Side-chain swaps in a nanobody against BolA

The target was the BolA protein from Pseudomonadota: MGMKDAIAAKLTAGLSPTHLSVTDESDRHIGHSGWREGGETHFRVDITSPAFAGKSRIERHRMVNALLAEEFARGMHALAVTARAPGE

The starting nanobody, numbered sequentially along its chain, was: QLQLQESGPGLVKPSETLSLTCTVSGGSIDDDDYQWSWIRQPPGKGLEWIGHILFGEFTIYNPSLKNRVTISVDTSKNQFSLKLSSVTAADTAVYYCARTDLRYADEDSRGQGTLVTVSS

Here is the predicted structure of the unmutated complex.
Amino acid sequence: MGMKDAIAAKLTAGLSPTHLSVTDESDRHIGHSGWREGGETHFRVDITSPAFAGKSRIERHRMVNALLAEEFARGMHALAVTARAPGE
Amino acid sequence: QLQLQESGPGLVKPSETLSLTCTVSGGSIDDDDYQWSWIRQPPGKGLEWIGHILFGEFTIYNPSLKNRVTISVDTSKNQFSLKLSSVTAADTAVYYCARTDLRYADEDSRGQGTLVTVSS
């Protein structure tokens, strides 16, 4: 299971999103990373979930990051998150 | 120009606690646009993520190290720290602190690294 699919599976299981988009953005950072070039290191998540209702931006980022500890351990360097509650 | 500098003892005895500090200059440790991380590279191996602190207060750790690791922040000194307890020879590595931009992952900043050897 690739990193993109692993991220999507973890977020689906943990947050029951009504919308989820996971994009590998590693190609936009070629030449800037000090770790590994060539993919699966930089991701963007756009997620809408009822679990975010009433949560601050900071708490929403925490909720997403906590589900992805294994993905960081596998080599994800950077994660950009846009998190919305339904109707936002 | 942001600079990150690791400091701490280069030799630690087995079963003791490894303690490192990252001093940040040219930027602020409590800037909510950034994530602050500890990573390490054992001899002859790839980089291993230890953990990071998000928004100055939320820590997330590598599941394989979770029971032994603590990352903390001292905003008054513009520093963040790593404690790794109960070390063994497997914890010998070059340790780096690093910054990641949560809005744009255009550039990561990483310290020069400090070798910590676990040996009796």

Every structure and outcome described here came from a prediction, and none from an experiment.

The first round made the swap F58E in the binder's CDR2, where the phenylalanine lay against I58 and R62 on a target helix. The result was a poorer predicted binder. Glutamate kept the R62 contact but lost I58, so a negative charge near the arginine apparently could not replace a broad nonpolar ring. The starting design remained the reference, the best so far on which each swap was made.

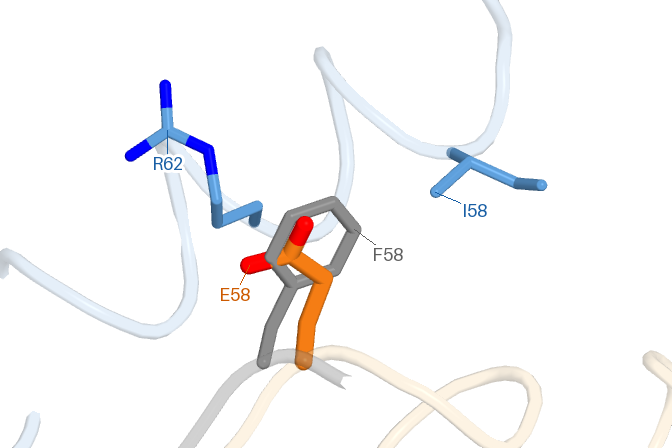
F58E is shown beside target I58 and R62, with the old side chain gray, the new one orange and target residues blue. Throughout, dashed lines are the polar contacts of just the one model drawn; the text follows the consensus of the predictions, so the two can differ.

Next, F58H replaced the same ring, with its contacts to target I58 and R62, by histidine. This was computed to be unfavorable and was dropped. Histidine also held only R62, probably because its ring was too small and polar for this patch.

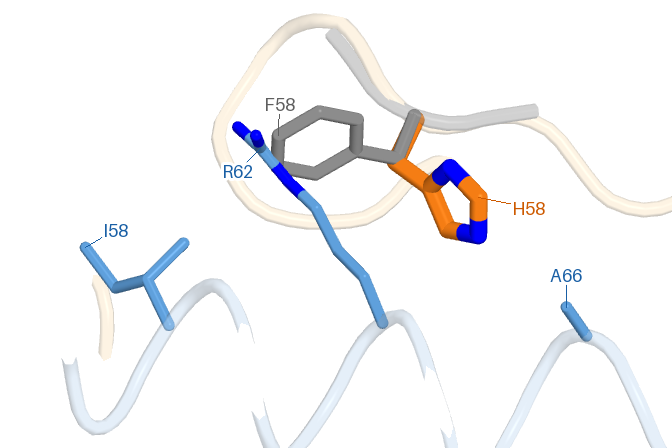
F58H is shown with target I58, R62 and A66.

The third round moved to CDR3 with A105V, at an alanine that touched target A78. The variant was a better predicted binder and became the reference. Valine rested against target E25, H29, H42 and R44. Elsewhere, binder D32 gained a backbone hydrogen bond and D33 a salt bridge, both to target R57, while binder L102 paired its backbone with that of target V81. The branched side chain may have seated the loop differently, with effects well beyond its neighbors.

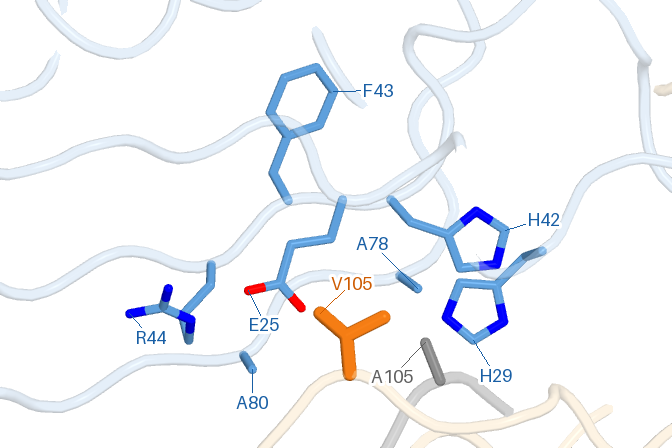
A105V is shown among target E25, H29, H42, R44 and A78.

L102F then changed that CDR3 leucine, which leaned on target H61 besides bonding to V81. It gave a poorer predicted binder, so leucine stayed. Phenylalanine still met H61, but the V81 bond disappeared and binder F58 lost target I58. New contacts elsewhere, with target W35, H77 and A78, did not compensate. The ring was plausibly too bulky to fit without shifting the loop.

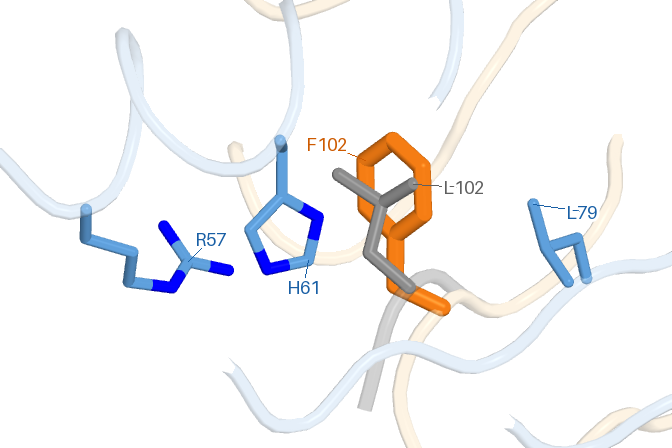
L102F appears with target R57, H61 and L79.

In CDR1, Q35Y replaced a glutamine that only grazed target N65, F72 and H77. The swap was computed to be favorable and joined A105V in the reference. Tyrosine lay against target F72 and hydrogen-bonded to the backbone of H77 and L79. It probably suited the site by offering both a rigid ring for the nonpolar surface and a hydroxyl for the exposed backbone.

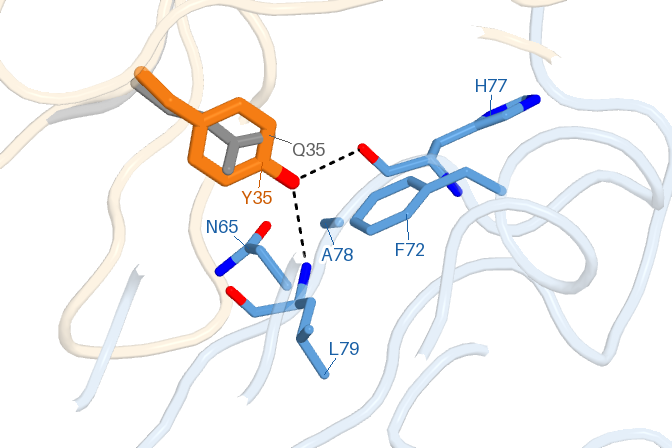
Q35Y is drawn with target N65, F72, H77 and L79.

Y35D exchanged that tyrosine, with its hold on target F72, H77 and L79, for aspartate. Out came a poorer predicted binder, which was set aside. Aspartate made no lasting contact with the target, presumably being too short to reach it.

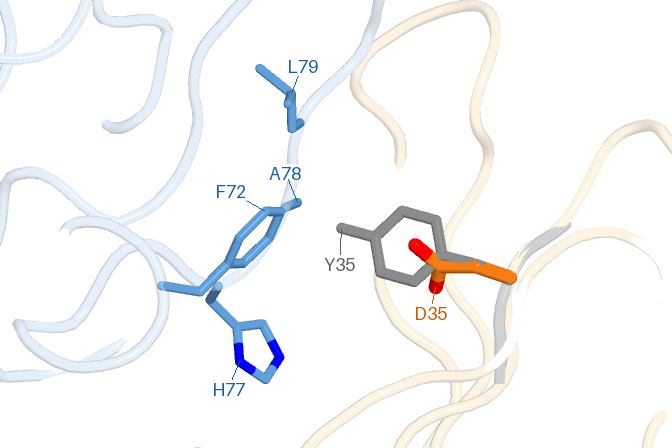
Y35D is drawn with target F72, H77, A78 and L79.

Y35R put arginine in place of the same tyrosine, again facing target F72, H77 and L79. The change was computed to be unfavorable, and tyrosine was retained. Arginine touched F72 and hydrogen-bonded to target N65 and the L79 backbone, but binder H52 lost its own bond to N65 and binder T100 lost target A78. Reach alone seemed insufficient, as a flexible, charged side chain may have unsettled its neighbors.

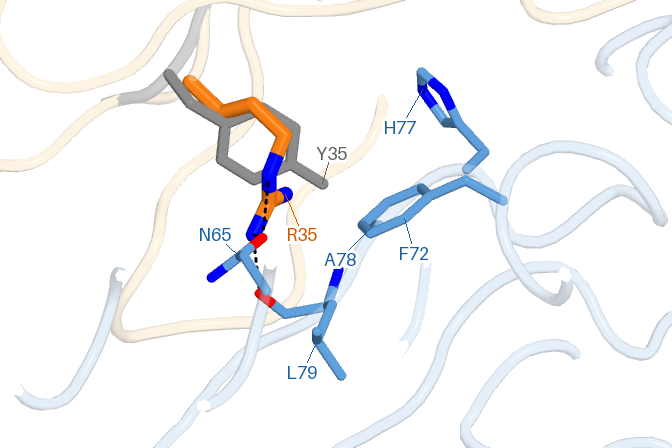
Y35R appears beside target N65, F72, H77 and L79.

Back in CDR2, I60V shortened an isoleucine that sat on target N65, A66 and A69. Predicted binding was about the same, and the reference stood. Valine kept N65 and A69, which suggested that this residue's contact with A66 mattered little.

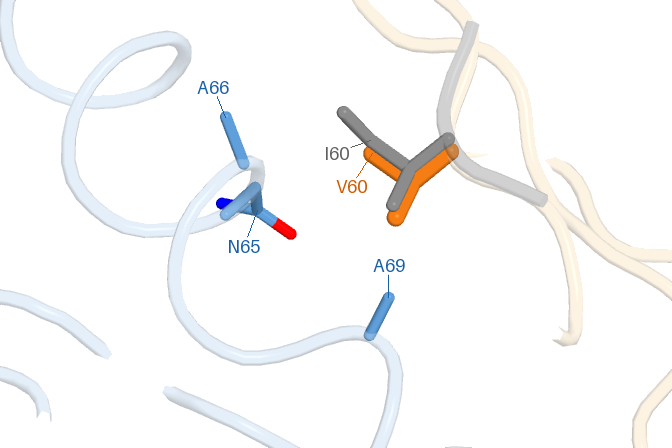
I60V is shown against target N65, A66 and A69.

The ninth round tried T100N in CDR3, where threonine rested on target A78. This made a better predicted binder, and the swap was carried forward. Yet asparagine only brushed target H77 and A78, and binder Y35 lost its bond to the H77 backbone. The contacts did not explain the gain.

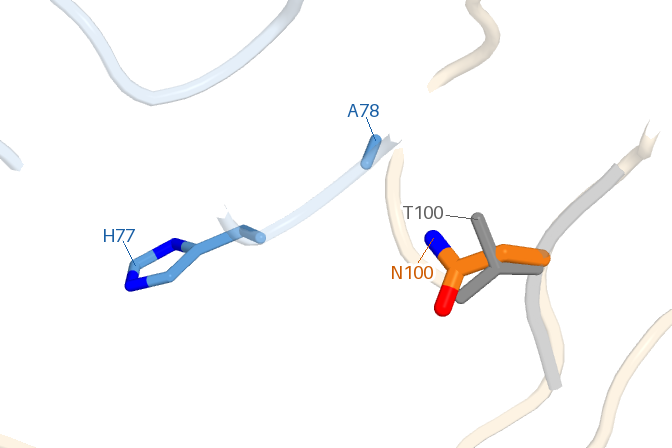
T100N is shown with target H77 and A78.

Further along CDR3, D108T replaced an aspartate that hydrogen-bonded to target H42. The swap was computed to be neutral and was not kept. Threonine scarcely reached H42, so that bond appeared dispensable on its own.

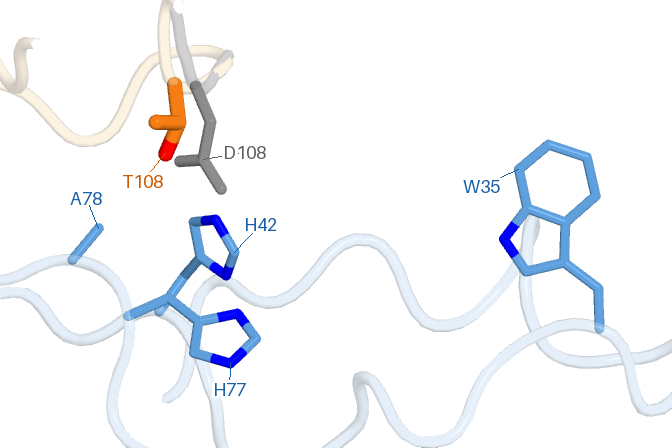
D108T appears with target W35, H42, H77 and A78.

Y61V addressed a CDR2 tyrosine in only glancing contact with target A69. It left predicted binding essentially unchanged, and the reference with it. Valine was similarly remote from A69, although binder R110 gained a hydrogen bond to the backbone of target S33. The position was probably too peripheral to matter much.

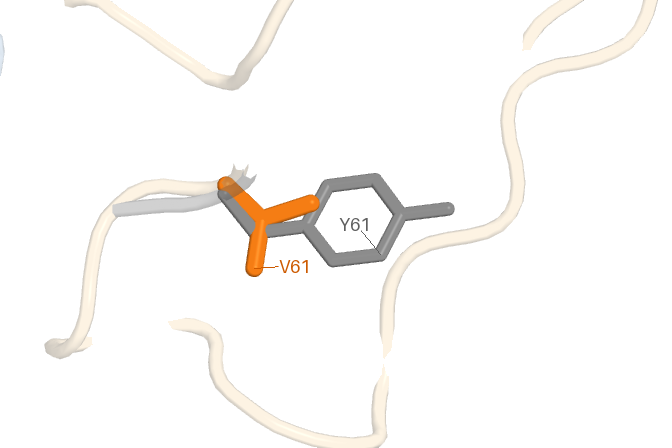
Y61V is shown with no target residue near enough to draw.

F58Y added a hydroxyl to the CDR2 phenylalanine, which in the current reference touched target R62 and A66. The variant was neither a better nor a poorer predicted binder, so phenylalanine stayed. Tyrosine lay against target I58 and R62. Unlike glutamate and histidine, it preserved the six-membered aromatic ring, likely the useful feature here.

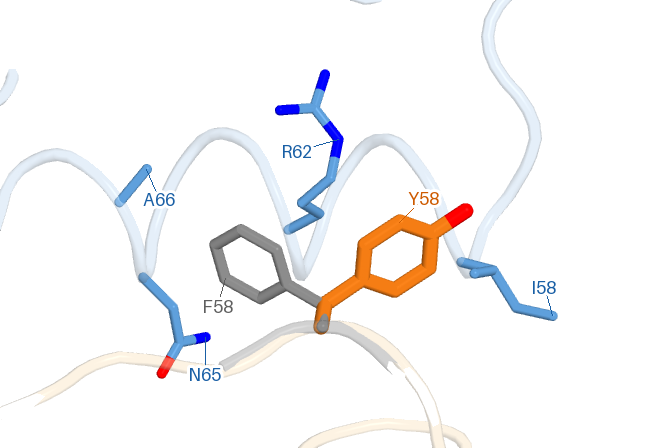
F58Y is drawn beside target I58, R62, N65 and A66.

With L102W, tryptophan took the place of the CDR3 leucine that touched target H61 and bonded to the V81 backbone. This was computed to be unfavorable and went no further. Tryptophan kept both interactions and spread over target N65, L79 and V81. Binder E107 and R110 also gained hydrogen bonds, while D108 lost its bond to target H42. The added contacts may have come at the cost of rearranging the loop around a large ring.

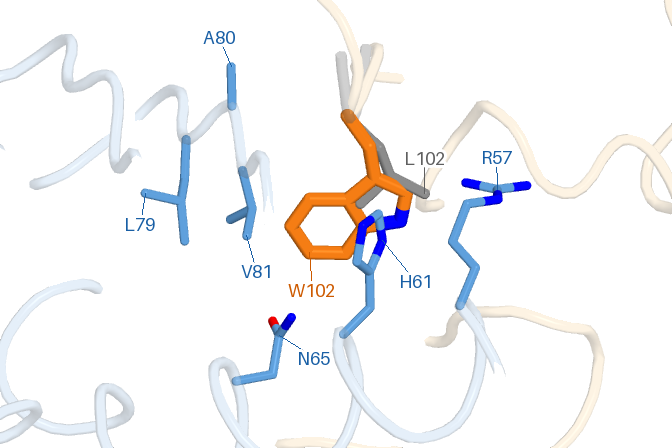
L102W is shown among target H61, N65, L79 and V81.

D30S altered a CDR1 aspartate that had no persistent contact with the target. Predicted binding held level, and the reference was unchanged. Serine made no such contact either, so the charge there seemed unimportant.

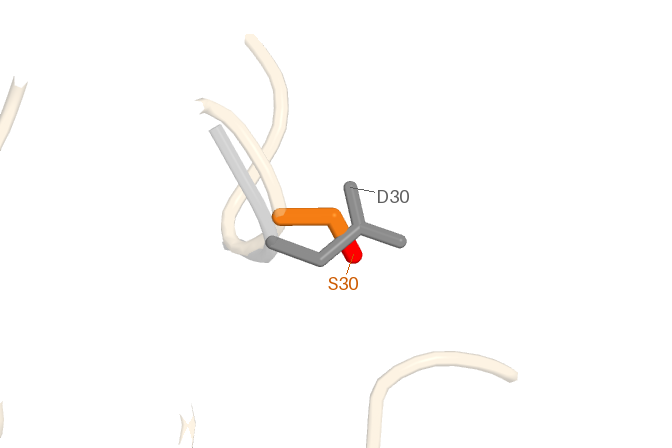
D30S appears without target residues, none being close enough to draw.

F55W enlarged a CDR2 ring that rested on target I58 and H61. It produced a comparable predicted binder and was not adopted. Tryptophan kept I58, lost H61 and gained a backbone hydrogen bond to target R62. Binder L54 now touched H61 and R62, and binder D32 formed a salt bridge with target R57. Gains and losses may have roughly cancelled.

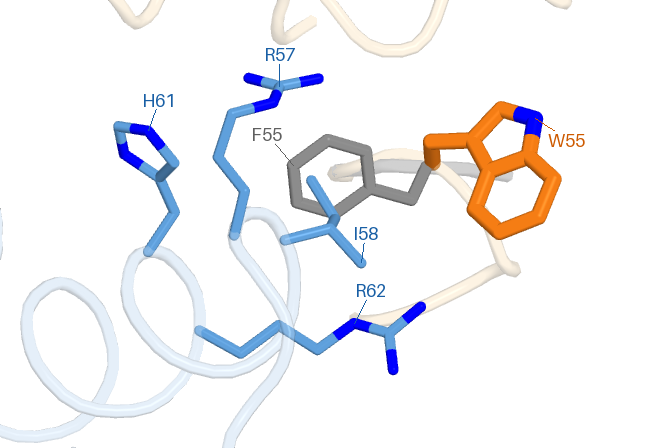
F55W is drawn with target R57, I58, H61 and R62.

V105Y returned to the CDR3 valine, which lay against target E25, H29 and H42. The result was a far poorer predicted binder, and valine stayed. Tyrosine left those residues and settled on target A78 and L79, suggesting that it was too large for the site valine had occupied.

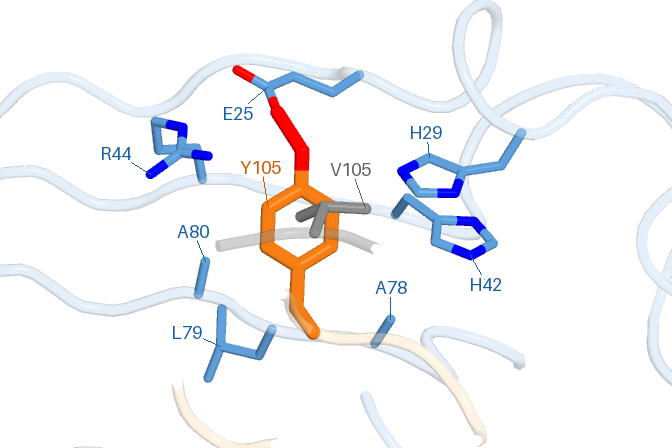
V105Y is shown with target E25, H29, H42, A78 and L79.

L102Y placed tyrosine at the leucine that contacted target H61 and the V81 backbone. The swap was computed to be unfavorable, leaving the reference as it was. Tyrosine preserved both interactions and added packing and a hydrogen bond with target N65, while binder D108 lost its bond to target H42. Every aromatic residue tried here fell short of leucine, with or without the V81 bond, which pointed to size or shape as the likely cause.

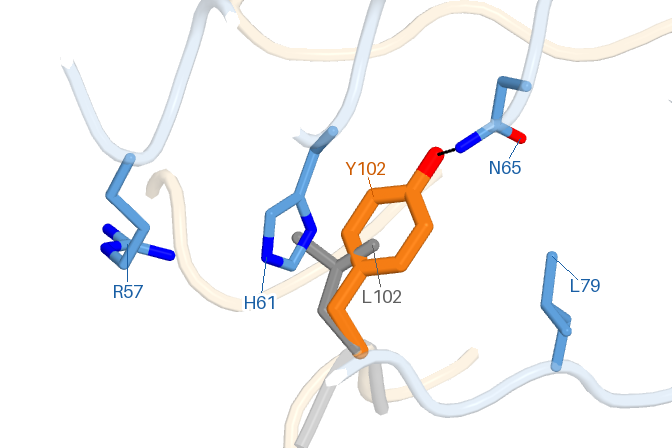
L102Y appears beside target R57, H61, N65 and L79.

The best design overall carried Q35Y+T100N+A105V and was a far better predicted binder than the start, with a confidently modelled interface. Its sequence was: QLQLQESGPGLVKPSETLSLTCTVSGGSIDDDDYYWSWIRQPPGKGLEWIGHILFGEFTIYNPSLKNRVTISVDTSKNQFSLKLSSVTAADTAVYYCARNDLRYVDEDSRGQGTLVTVSS

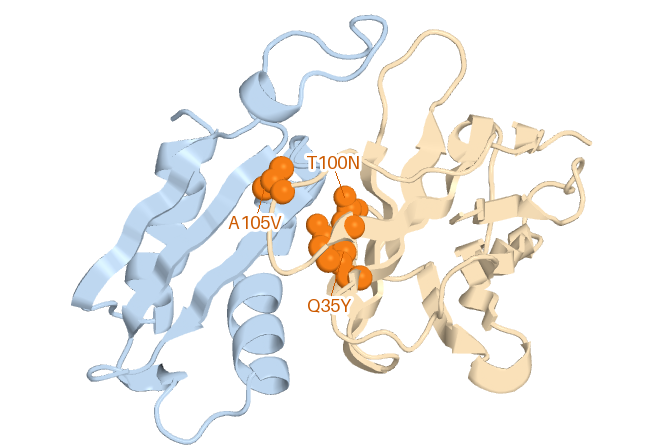
The whole final complex is shown with the target pale blue, the binder pale orange and the side chains of Q35Y+T100N+A105V as orange spheres.

Taken together, the predictions favored a binder that covered the target's helical face, from I58 to A73, with aromatic and aliphatic side chains. Binder W49, L54, F55, F58 and I60 supplied these, supported by polar links from binder H52 to target N65 and from binder D32 and D33 to target R57. Conservative swaps were tolerated here, namely tryptophan at binder position 55, tyrosine at 58 and valine at 60.

Toward the target's strands, the predictions favored tyrosine at binder position 35 to reach the target's L79 backbone, leucine at 102 beside target H61 and V81, and a compact valine at 105 against target E25, H29 and H42. They also preferred asparagine to threonine at 100, for no evident reason. They argued against glutamate or histidine at 58, charged residues at 35, aromatic rings at 102 and, most strongly, a bulky tyrosine at 105.